Substitutions in an antibody Fv against a Curtobacterium immunity protein

The target was a contact-dependent growth inhibition system immunity protein from an unclassified Curtobacterium.

Target sequence: MKPSLERLRELGALAPHVYDFLAAYFNYDWDLDYADAESLYADSLDRLRPTARDQYVAEARLLERELPDDESVLEYIYWVGAAIDFEGDFGVSPVEWLRGLVERLEHPRPLPSDHRESSSG

Starting heavy (HC) and light (LC) chains, each numbered sequentially: VH: QVQLQQSGPRLVRPSQTLSLTCAISGDSISKKPAYWSWIRQSPSRGLEWLGRTFINNPRNNKYAVSVESRITVNPDTSRNQFTLQLNSVTPEDTALYYCARAGIGPIEDYTFDYWGQGTLVTVSS VL: QSALTQPASVSGSPGQSITISCTGTSSGVVLNFYLHWYQQHPDKAPKVLLYEVDYRASGVSSRFSGSKSGNTASLTISGLQAEDQADYHCQSYLLAFSMVFGGGTKLTVL

Structure prediction before any mutation:
Amino acid sequence: MKPSLERLRELGALAPHVYDFLAAYFNYDWDLDYADAESLYADSLDRLRPTARDQYVAEARLLERELPDDESVLEYIYWVGAAIDFEGDFGVSPVEWLRGLVERLEHPRPLPSDHRESSSG
Amino acid sequence: QVQLQQSGPRLVRPSQTLSLTCAISGDSISKKPAYWSWIRQSPSRGLEWLGRTFINNPRNNKYAVSVESRITVNPDTSRNQFTLQLNSVTPEDTALYYCARAGIGPIEDYTFDYWGQGTLVTVSS
Amino acid sequence: QSALTQPASVSGSPGQSITISCTGTSSGVVLNFYLHWYQQHPDKAPKVLLYEVDYRASGVSSRFSGSKSGNTASLTISGLQAEDQADYHCQSYLLAFSMVFGGGTKLTVL
């Protein structure tokens, strides 16, 4: 079932970090800055520190629960304004894409040697 | 290297509109998403965030409740700059005004990593 | 009333360690991973010192460290030096990314 505009706004407010990430990083010209979606994820999601990652995971899981089918995921991404071609950029359906986002947040690839250092050690 | 250069009047009379401009060099306002922001500082209130513009999605423009009825922050992509307009000023709006950039999302953590040089604005008759 | 409360001033002697606190005072403020610290010398704009509670900005000395317990974040400066004399500000955000700063702390090095 297609979510209402009011519901989409509510989900954006409940998952604000994921909303900003999608709107900012998958902007219309994102493929001028990144060769593919993998390189975008490597430069962004994989660099999250554990505490911040927990917040992004919680928000993405909320979206997965509240957007259970392809139509609802597609409508949310369209409302966000994220330039995601599910099949072209990821080779998957909208629901599979959202599951893939959750999985990438939970299982990041290893950080390169230039990652940030904690002051507390 | 990103640099923010401010310009605008230093004296504004009560009830007038305060207008300031922040010119960006070393980066594009439209190319890499960020919160392009205005912050002011006074002895009585310290640093006070006023608002921001986000060009990639204008519904993410946001203003501090204390000034939201009087403030507008606008991008100007053709000149690679953004502006502050604060209407109906009073002497309580006297402050050092900064423009600043806050990065968005996982990499940049919503930190204000670049600041303008500051403009001291006095509101007085 | 800022949603983040800092002491107005702290002081210390060269070589000592000092700590500056930043406490959330509103039920709408959650001290979380997005709490940052700025250093501001007289007549200059603030500069990022620490972000995400305890991650040092590029070029910042390891004498600066951060921590968090409950809804209080702390900035610790060890081996205090004259150039550390400055104002220190904490920053976080409210829901919908409305940014909020603490009131600021003036550090005096005696």
């Amino acid at each position: 079932m297609k979510p209402s505009l009011e519901r989409l706004r509510e989900l954006g407010a409940l998952a604000p970090h994921v909303y900003d990430f999608l709107a900012a990083y998958f902007n219309y010209d994102w493929d001028l800055d990144y060769a593919d979606a993998e390189s975008l994820y490597a430069d962004s999601l994989d660099r999250l520190r554990p505490t911040a990652r927990d917040q992004y995971v919680a928000e993405a899981r909320l979206l997965e629960r509240e957007l259970p089918d392809d139509e609802s995921v597609l409508e949310y991404i369209y409302w966000v304004g994220a330039a995601i071609d599910f099949e072209g950029d990821f080779g998957v359906s909208p629901v599979e894409w959202l599951r893939g986002l959750v999985e990438r947040l939970e299982h990041p690839r290893p950080l390169p040697s230039d990652h940030r250092e904690s002051s507390s050690g | 290297q990103v640099q923010l250069q401010q310009s605008g009047p230093r004296l504004v009379r009560p009830s007038q509109t305060l207008s300031l401009t922040c010119a960006i060099s070393g980066d594009s306002i439209s190319k890499k998403p960020a919160y392009w922001s205005w912050i002011r500082q006074s002895p009585s209130r310290g640093l006070e965030w006023l608002g921001r513009t986000f060009i990639n999605n204008p519904r993410n423009n946001k203003y501090a409740v204390s000034v939201e009825s009087r403030i507008t922050v606008n991008p100007d992509t053709s000149r690679n700059q953004f502006t502050l307009q604060l209407n109906s000023v009073t002497p309580e709006d006297t402050a050092l005004y900064y423009c600043a950039r806050a990065g968005i999302g996982p990499i940049e953590d919503y930190t204000f990593d670049y600041w303008g040089q500051g403009t001291l604005v006095t509101v007085s008759s | 009333q800022s949603a983040l409360t800092q002491p107005a001033s702290v002081s210390g002697s060269p070589g000592q360690s000092i700590t500056i606190s930043c406490t959330g005072t509103s039920s709408g403020v959650v001290l979380n991973f997005y709490l940052h610290w700025y250093q501001q010398h007289p007549d200059k704009a603030p500069k990022v010192l620490l972000y995400e509670v305890d991650y040092r900005a590029s070029g910042v000395s390891s004498r600066f460290s951060g921590s968090k317990s409950g809804n209080t974040a702390s900035l610790t400066i060890s081996g205090l030096q004259a150039e550390d004399q400055a104002d220190y500000h904490c920053q976080s955000y409210l829901l919908a990314f409305s940014m909020v700063f603490g009131g600021g702390t003036k550090l005096t090095v005696l």

All structures, and every verdict on whether binding rose, fell or held, were computed rather than measured.

The first mutant carried LC p.Tyr93Trp in CDR-L3, where tyrosine lay against target His17 and hydrogen-bonded to it. The substitution was predicted to weaken binding and was dropped. Tryptophan kept the packing but not the hydrogen bond, suggesting that a larger ring could not replace tyrosine's polar contact.

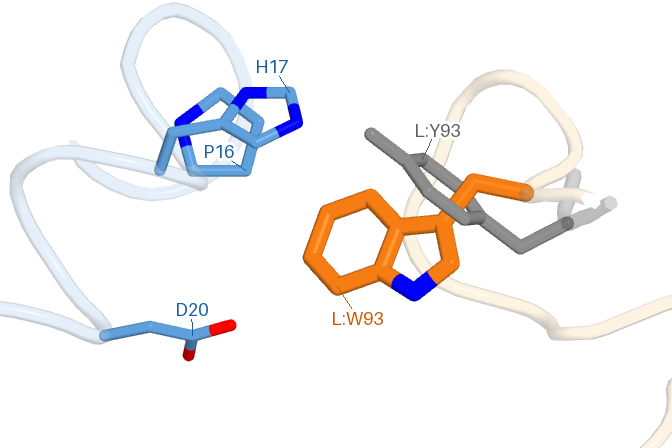
LC p.Tyr93Trp with target Pro16, His17 and Asp20, showing the old side chain in gray, the new in orange and the target in blue. Throughout, dashed lines are the polar contacts of just the one model drawn; the discussion ignores those that don't recur across predictions.

LC p.Phe33Thr replaced a CDR-L1 ring that touched target His17, Thr51, Ala52 and Gln55. The calculation disfavored it. Threonine reached only target Thr51 and Ala52, probably being too small to span the patch.

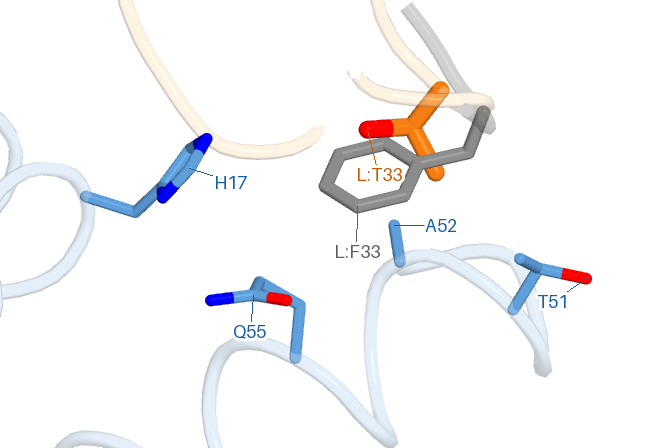
LC p.Phe33Thr with target His17, Thr51, Ala52 and Gln55.

Next came HC p.Ile104Asn with LC p.Asn32Ser. The CDR-H3 isoleucine contacted target Asp20 and Ala24 and made a backbone hydrogen bond to Tyr25; the CDR-L1 asparagine had no lasting partner. The pair was predicted to strengthen binding greatly and became the baseline. HC Asn104 made no stable contact and LC Ser32 only grazed target Thr51, but HC Arg52 gained a salt bridge to target Asp20. Removing isoleucine may have opened access to that charge, although neither substitution was tested alone.

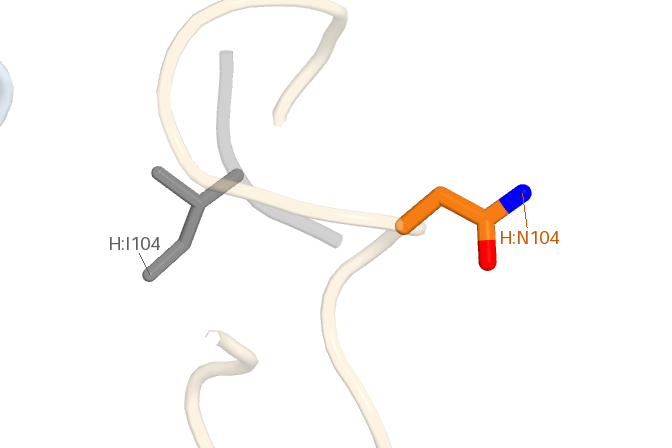
HC p.Ile104Asn, with the old binder laid onto the new pose.

HC p.Asn60Gln and LC p.Phe33Leu altered a CDR-H2 contact with target Tyr19 and the ring lying against target His17 and Gln55. This mutant was expected to be a much weaker binder than the baseline. Glutamine skimmed target Ala23 and Ala24, while leucine met Ala52 and Gln55. The Fv shifted and HC Arg52 lost its salt bridge, a plausible source of the penalty.

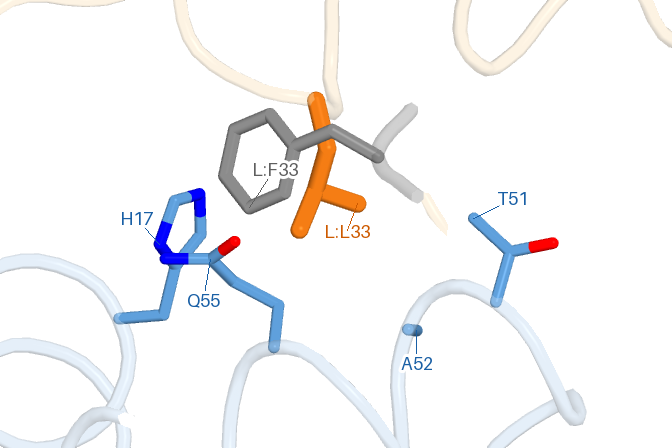
LC p.Phe33Leu with target His17, Thr51, Ala52 and Gln55.

HC p.Pro33Arg replaced a CDR-H1 proline that no longer touched the target consistently. It was favored by the calculation and joined the baseline. Arginine lay against target Tyr25 and hydrogen-bonded to target Tyr34, its length apparently bringing a polar tip to surface that proline could not reach.

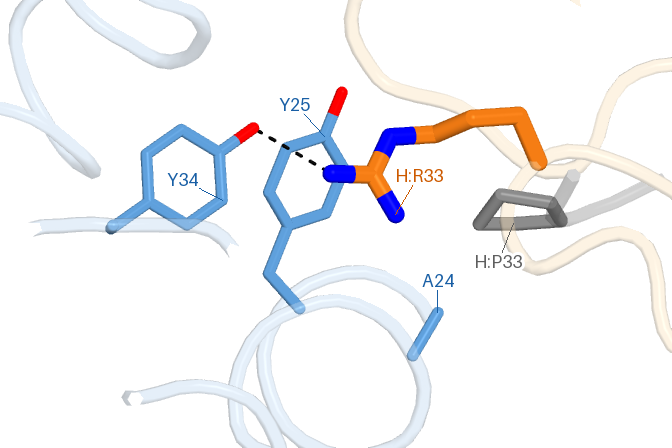
HC p.Pro33Arg with target Ala24, Tyr25 and Tyr34.

HC p.Arg52Lys in CDR-H2 was combined with LC p.Ala96Gly in CDR-L3. The arginine paired with target Asp20, and the alanine shared a backbone hydrogen bond with target Ala13. Binding was predicted to weaken. Both interactions survived, although LC Leu95 left target Leu14. Lysine's more limited hydrogen bonding or glycine's flexibility might have been responsible.

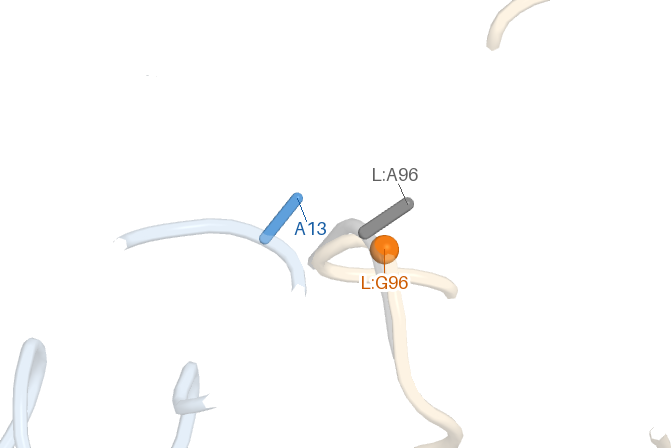
LC p.Ala96Gly with target Ala13.

LC p.Tyr93Ser removed a ring that by now packed against, and hydrogen-bonded to, target His17 and Asp20. The calculation strongly disfavored it. Serine held no lasting contact and the pose moved, implying that tyrosine anchored this region.

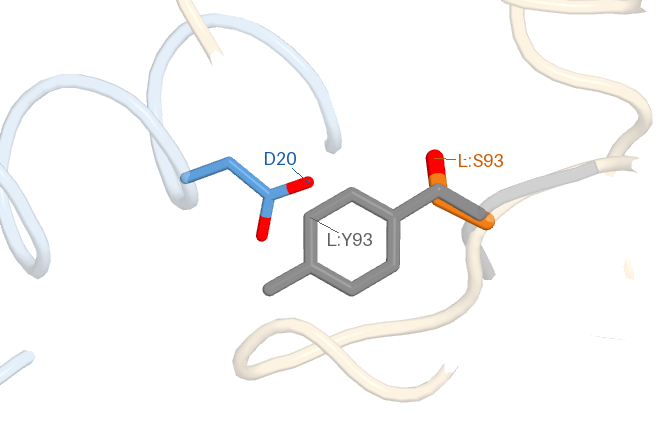
LC p.Tyr93Ser with target Asp20, the old binder laid onto the new pose.

HC p.Asn56Arg, HC p.Thr111Gly and LC p.Tyr34Ile were tried together. The CDR-H2 asparagine brushed target Asn27, the CDR-H3 threonine had no stable partner, and the CDR-L1 tyrosine touched target His17 and hydrogen-bonded to target Tyr56. The mutant was expected to be a stronger binder and became the baseline. Arginine packed against target Asn27 and formed a salt bridge with Asp33, isoleucine met target His17 and Gln55, and glycine remained unengaged. HC Pro106 and HC Ile107 also gained packing. Charge pairing or a better seated CDR-H3 could have helped, but the contributions were not separated.

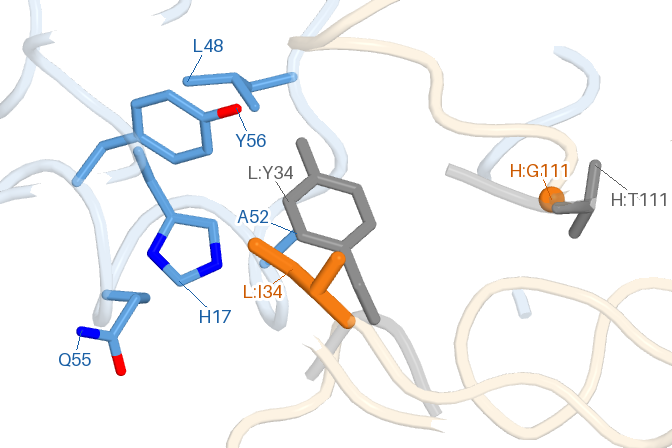
LC p.Tyr34Ile and HC p.Thr111Gly with target His17, Leu48, Ala52, Gln55 and Tyr56.

HC p.Asn60Ile changed a residue now resting on target Ala23. It was predicted to weaken binding. Isoleucine only skirted target Tyr19, Ala23 and Val80, and HC Asn57 lost hydrogen bonds to the target backbone, so the branched side chain may have displaced the loop.

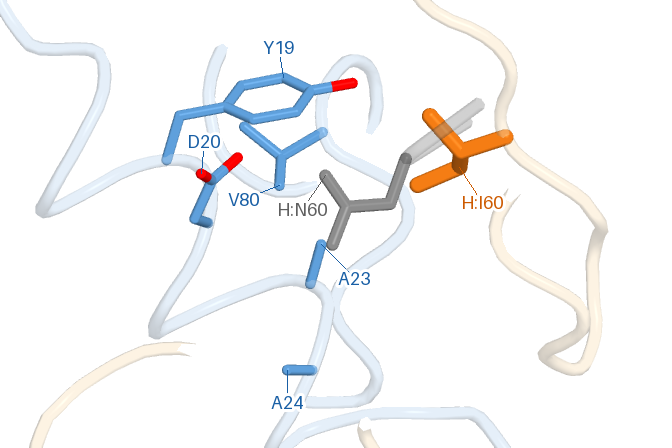
HC p.Asn60Ile with target Tyr19, Ala23 and Val80.

HC p.Glu108Pro accompanied a repeat of LC p.Tyr93Ser. The CDR-H3 glutamate formed a salt bridge with target Arg47, while the tyrosine still held target His17 and Asp20. A much weaker binder was predicted. Proline scarcely reached target Arg47, and serine kept only a backbone hydrogen bond to target His17. Given its earlier result, serine alone might have explained the drop.

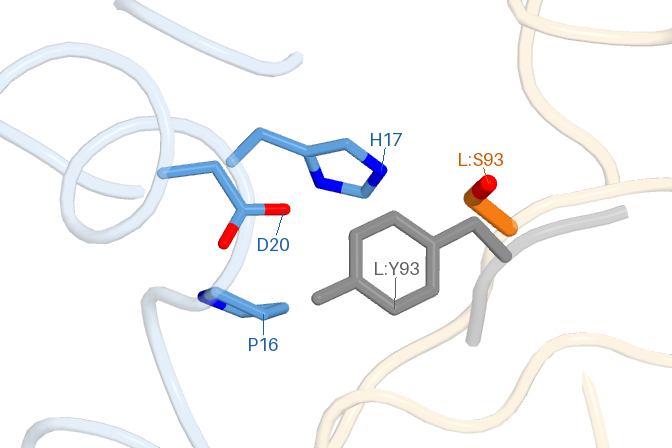
LC p.Tyr93Ser with target Pro16, His17 and Asp20.

HC p.Arg33Leu, LC p.Ser32Arg and LC p.Leu95Arg changed, respectively, the partners of target Tyr25, of Gln55, and of Leu14 and Pro16. The calculation disfavored the set. HC Leu33 packed against target Ala24 and Tyr25 without arginine's hydrogen bond, LC Arg32 found no steady partner, and LC Arg95 grazed target Ala13 and Pro16. The lost hydrogen bond or the unpaired new charges may have been costly.

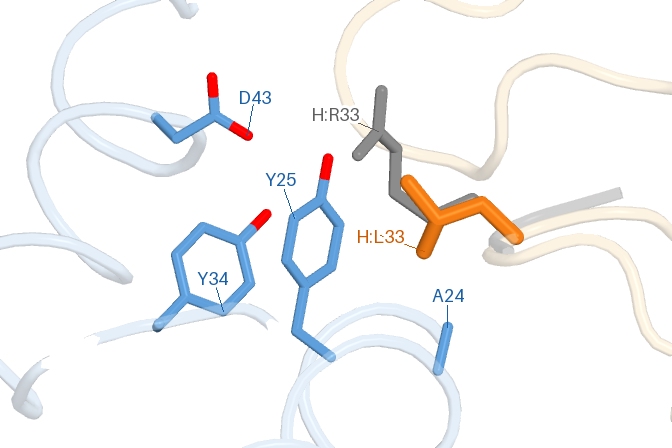
HC p.Arg33Leu with target Ala24, Tyr25, Tyr34 and Asp43.

Another mutant combined HC p.Lys32Ala, HC p.Arg59Thr and LC p.Glu52Met. The CDR-H1 lysine lightly touched target Asp33, the CDR-H2 arginine engaged target Tyr19, Trp79 and Val80, and the CDR-L2 glutamate paired with target Arg49. Together they were predicted to weaken binding. Alanine stayed marginal, threonine held target Tyr19 and Val80 but not Trp79, and methionine kept only a backbone hydrogen bond to target Arg49. Losing that salt bridge probably contributed.

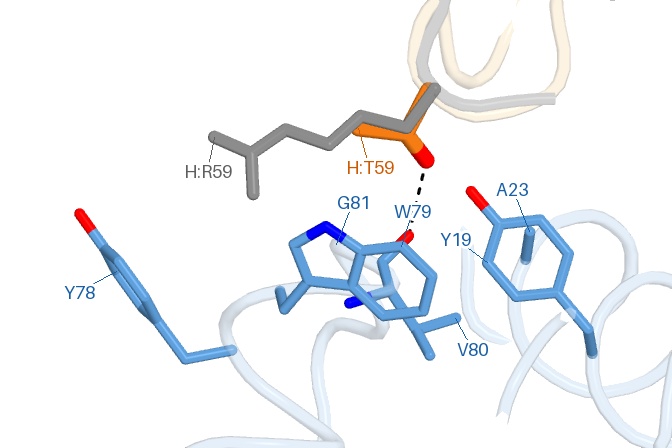
HC p.Arg59Thr with target Tyr19, Trp79 and Val80.

HC p.Arg52Leu and HC p.Phe54Trp replaced the CDR-H2 partners of target Asp20 and Ala24. The pair was strongly disfavored by the calculation. Leucine made no stable contact, while tryptophan covered target Ala23 and Ala24. HC Lys62 took up target Asp20, but seemingly could not offset the missing arginine or lost contacts along the loop.

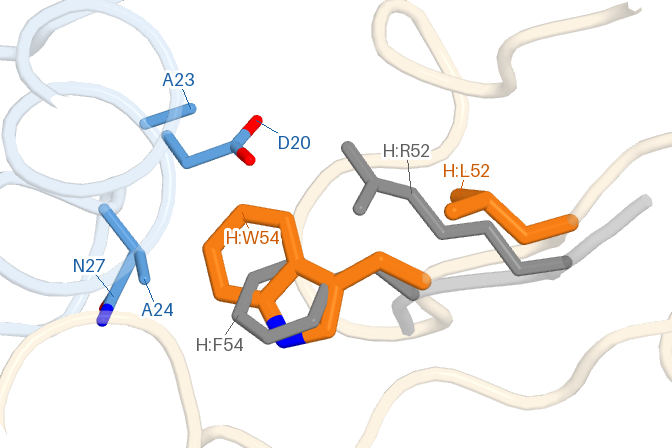
HC p.Phe54Trp and HC p.Arg52Leu with target Asp20, Ala23, Ala24 and Asn27.

LC p.Ser32Gly and LC p.Leu95Ala trimmed the serine beside target Gln55 and the CDR-L3 leucine on target Leu14 and Pro16. Predicted binding was essentially unchanged, and the baseline was kept. Glycine lost contact and alanine only brushed target Ala13 and Pro16, suggesting that the original contacts mattered little. HC Arg56 also lost its salt bridge without evident cost.

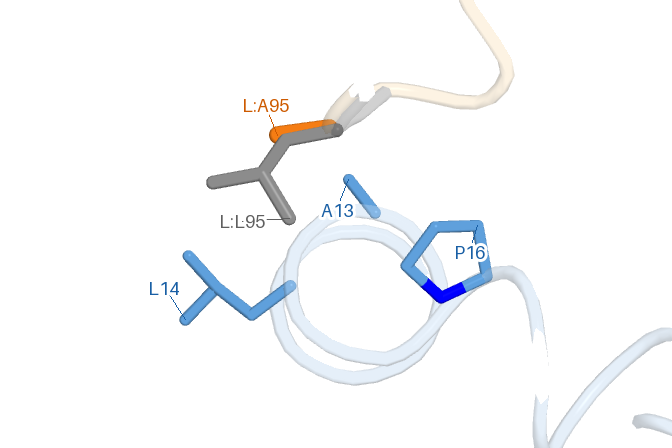
LC p.Leu95Ala with target Ala13, Leu14 and Pro16.

HC p.Ile55Leu exchanged a CDR-H2 residue that just reached target Tyr28. It was predicted to preserve binding and was not adopted. Leucine had no lasting contact, consistent with a peripheral position.

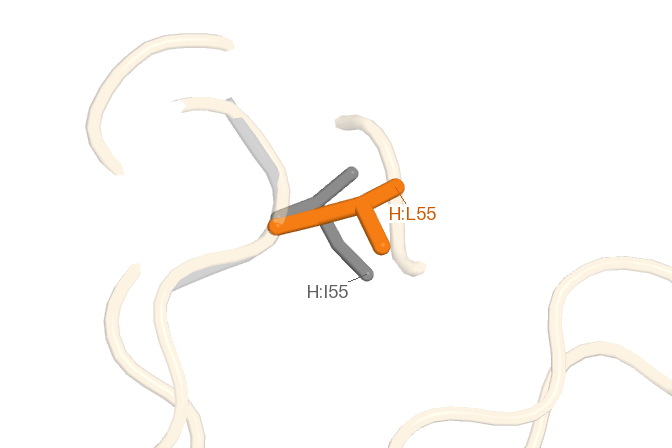
HC p.Ile55Leu in close-up.

The best design carried HC p.Pro33Arg, p.Asn56Arg, p.Ile104Asn and p.Thr111Gly with LC p.Asn32Ser and p.Tyr34Ile. It was expected to be a much stronger binder than the start, and its interface was modelled with confidence.

Final sequences: VH: QVQLQQSGPRLVRPSQTLSLTCAISGDSISKKRAYWSWIRQSPSRGLEWLGRTFIRNPRNNKYAVSVESRITVNPDTSRNQFTLQLNSVTPEDTALYYCARAGNGPIEDYGFDYWGQGTLVTVSS VL: QSALTQPASVSGSPGQSITISCTGTSSGVVLSFILHWYQQHPDKAPKVLLYEVDYRASGVSSRFSGSKSGNTASLTISGLQAEDQADYHCQSYLLAFSMVFGGGTKLTVL

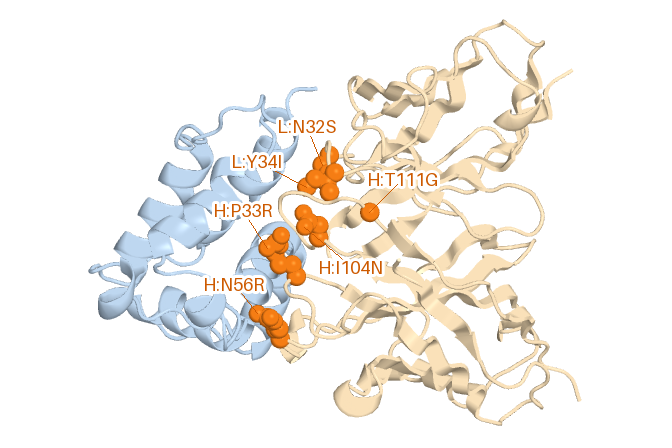
The final complex, with the target pale blue, the binder pale orange and the substituted side chains as orange spheres.

Overall, the predictions favored a binder centered on target His17 and Asp20, held by tyrosine at LC 93 and arginine at HC 52. Beside them, nonpolar HC Pro106 and HC Ile107 covered the patch around target Phe21 and Tyr25. A long hydrogen-bond donor suited HC 33, an aromatic ring LC 33, and asparagine HC 60. The preferred model also set glutamates at LC 52 and HC 108 against target Arg49 and Arg47, though neither was tested alone. The calculations argued against replacing LC Tyr93, shrinking LC Phe33, and changes that removed HC Arg52 or disturbed the hydrogen bonds from CDR-H2 to the target backbone. Smaller residues were tolerated at LC 32 and LC 95, as was leucine at HC 55.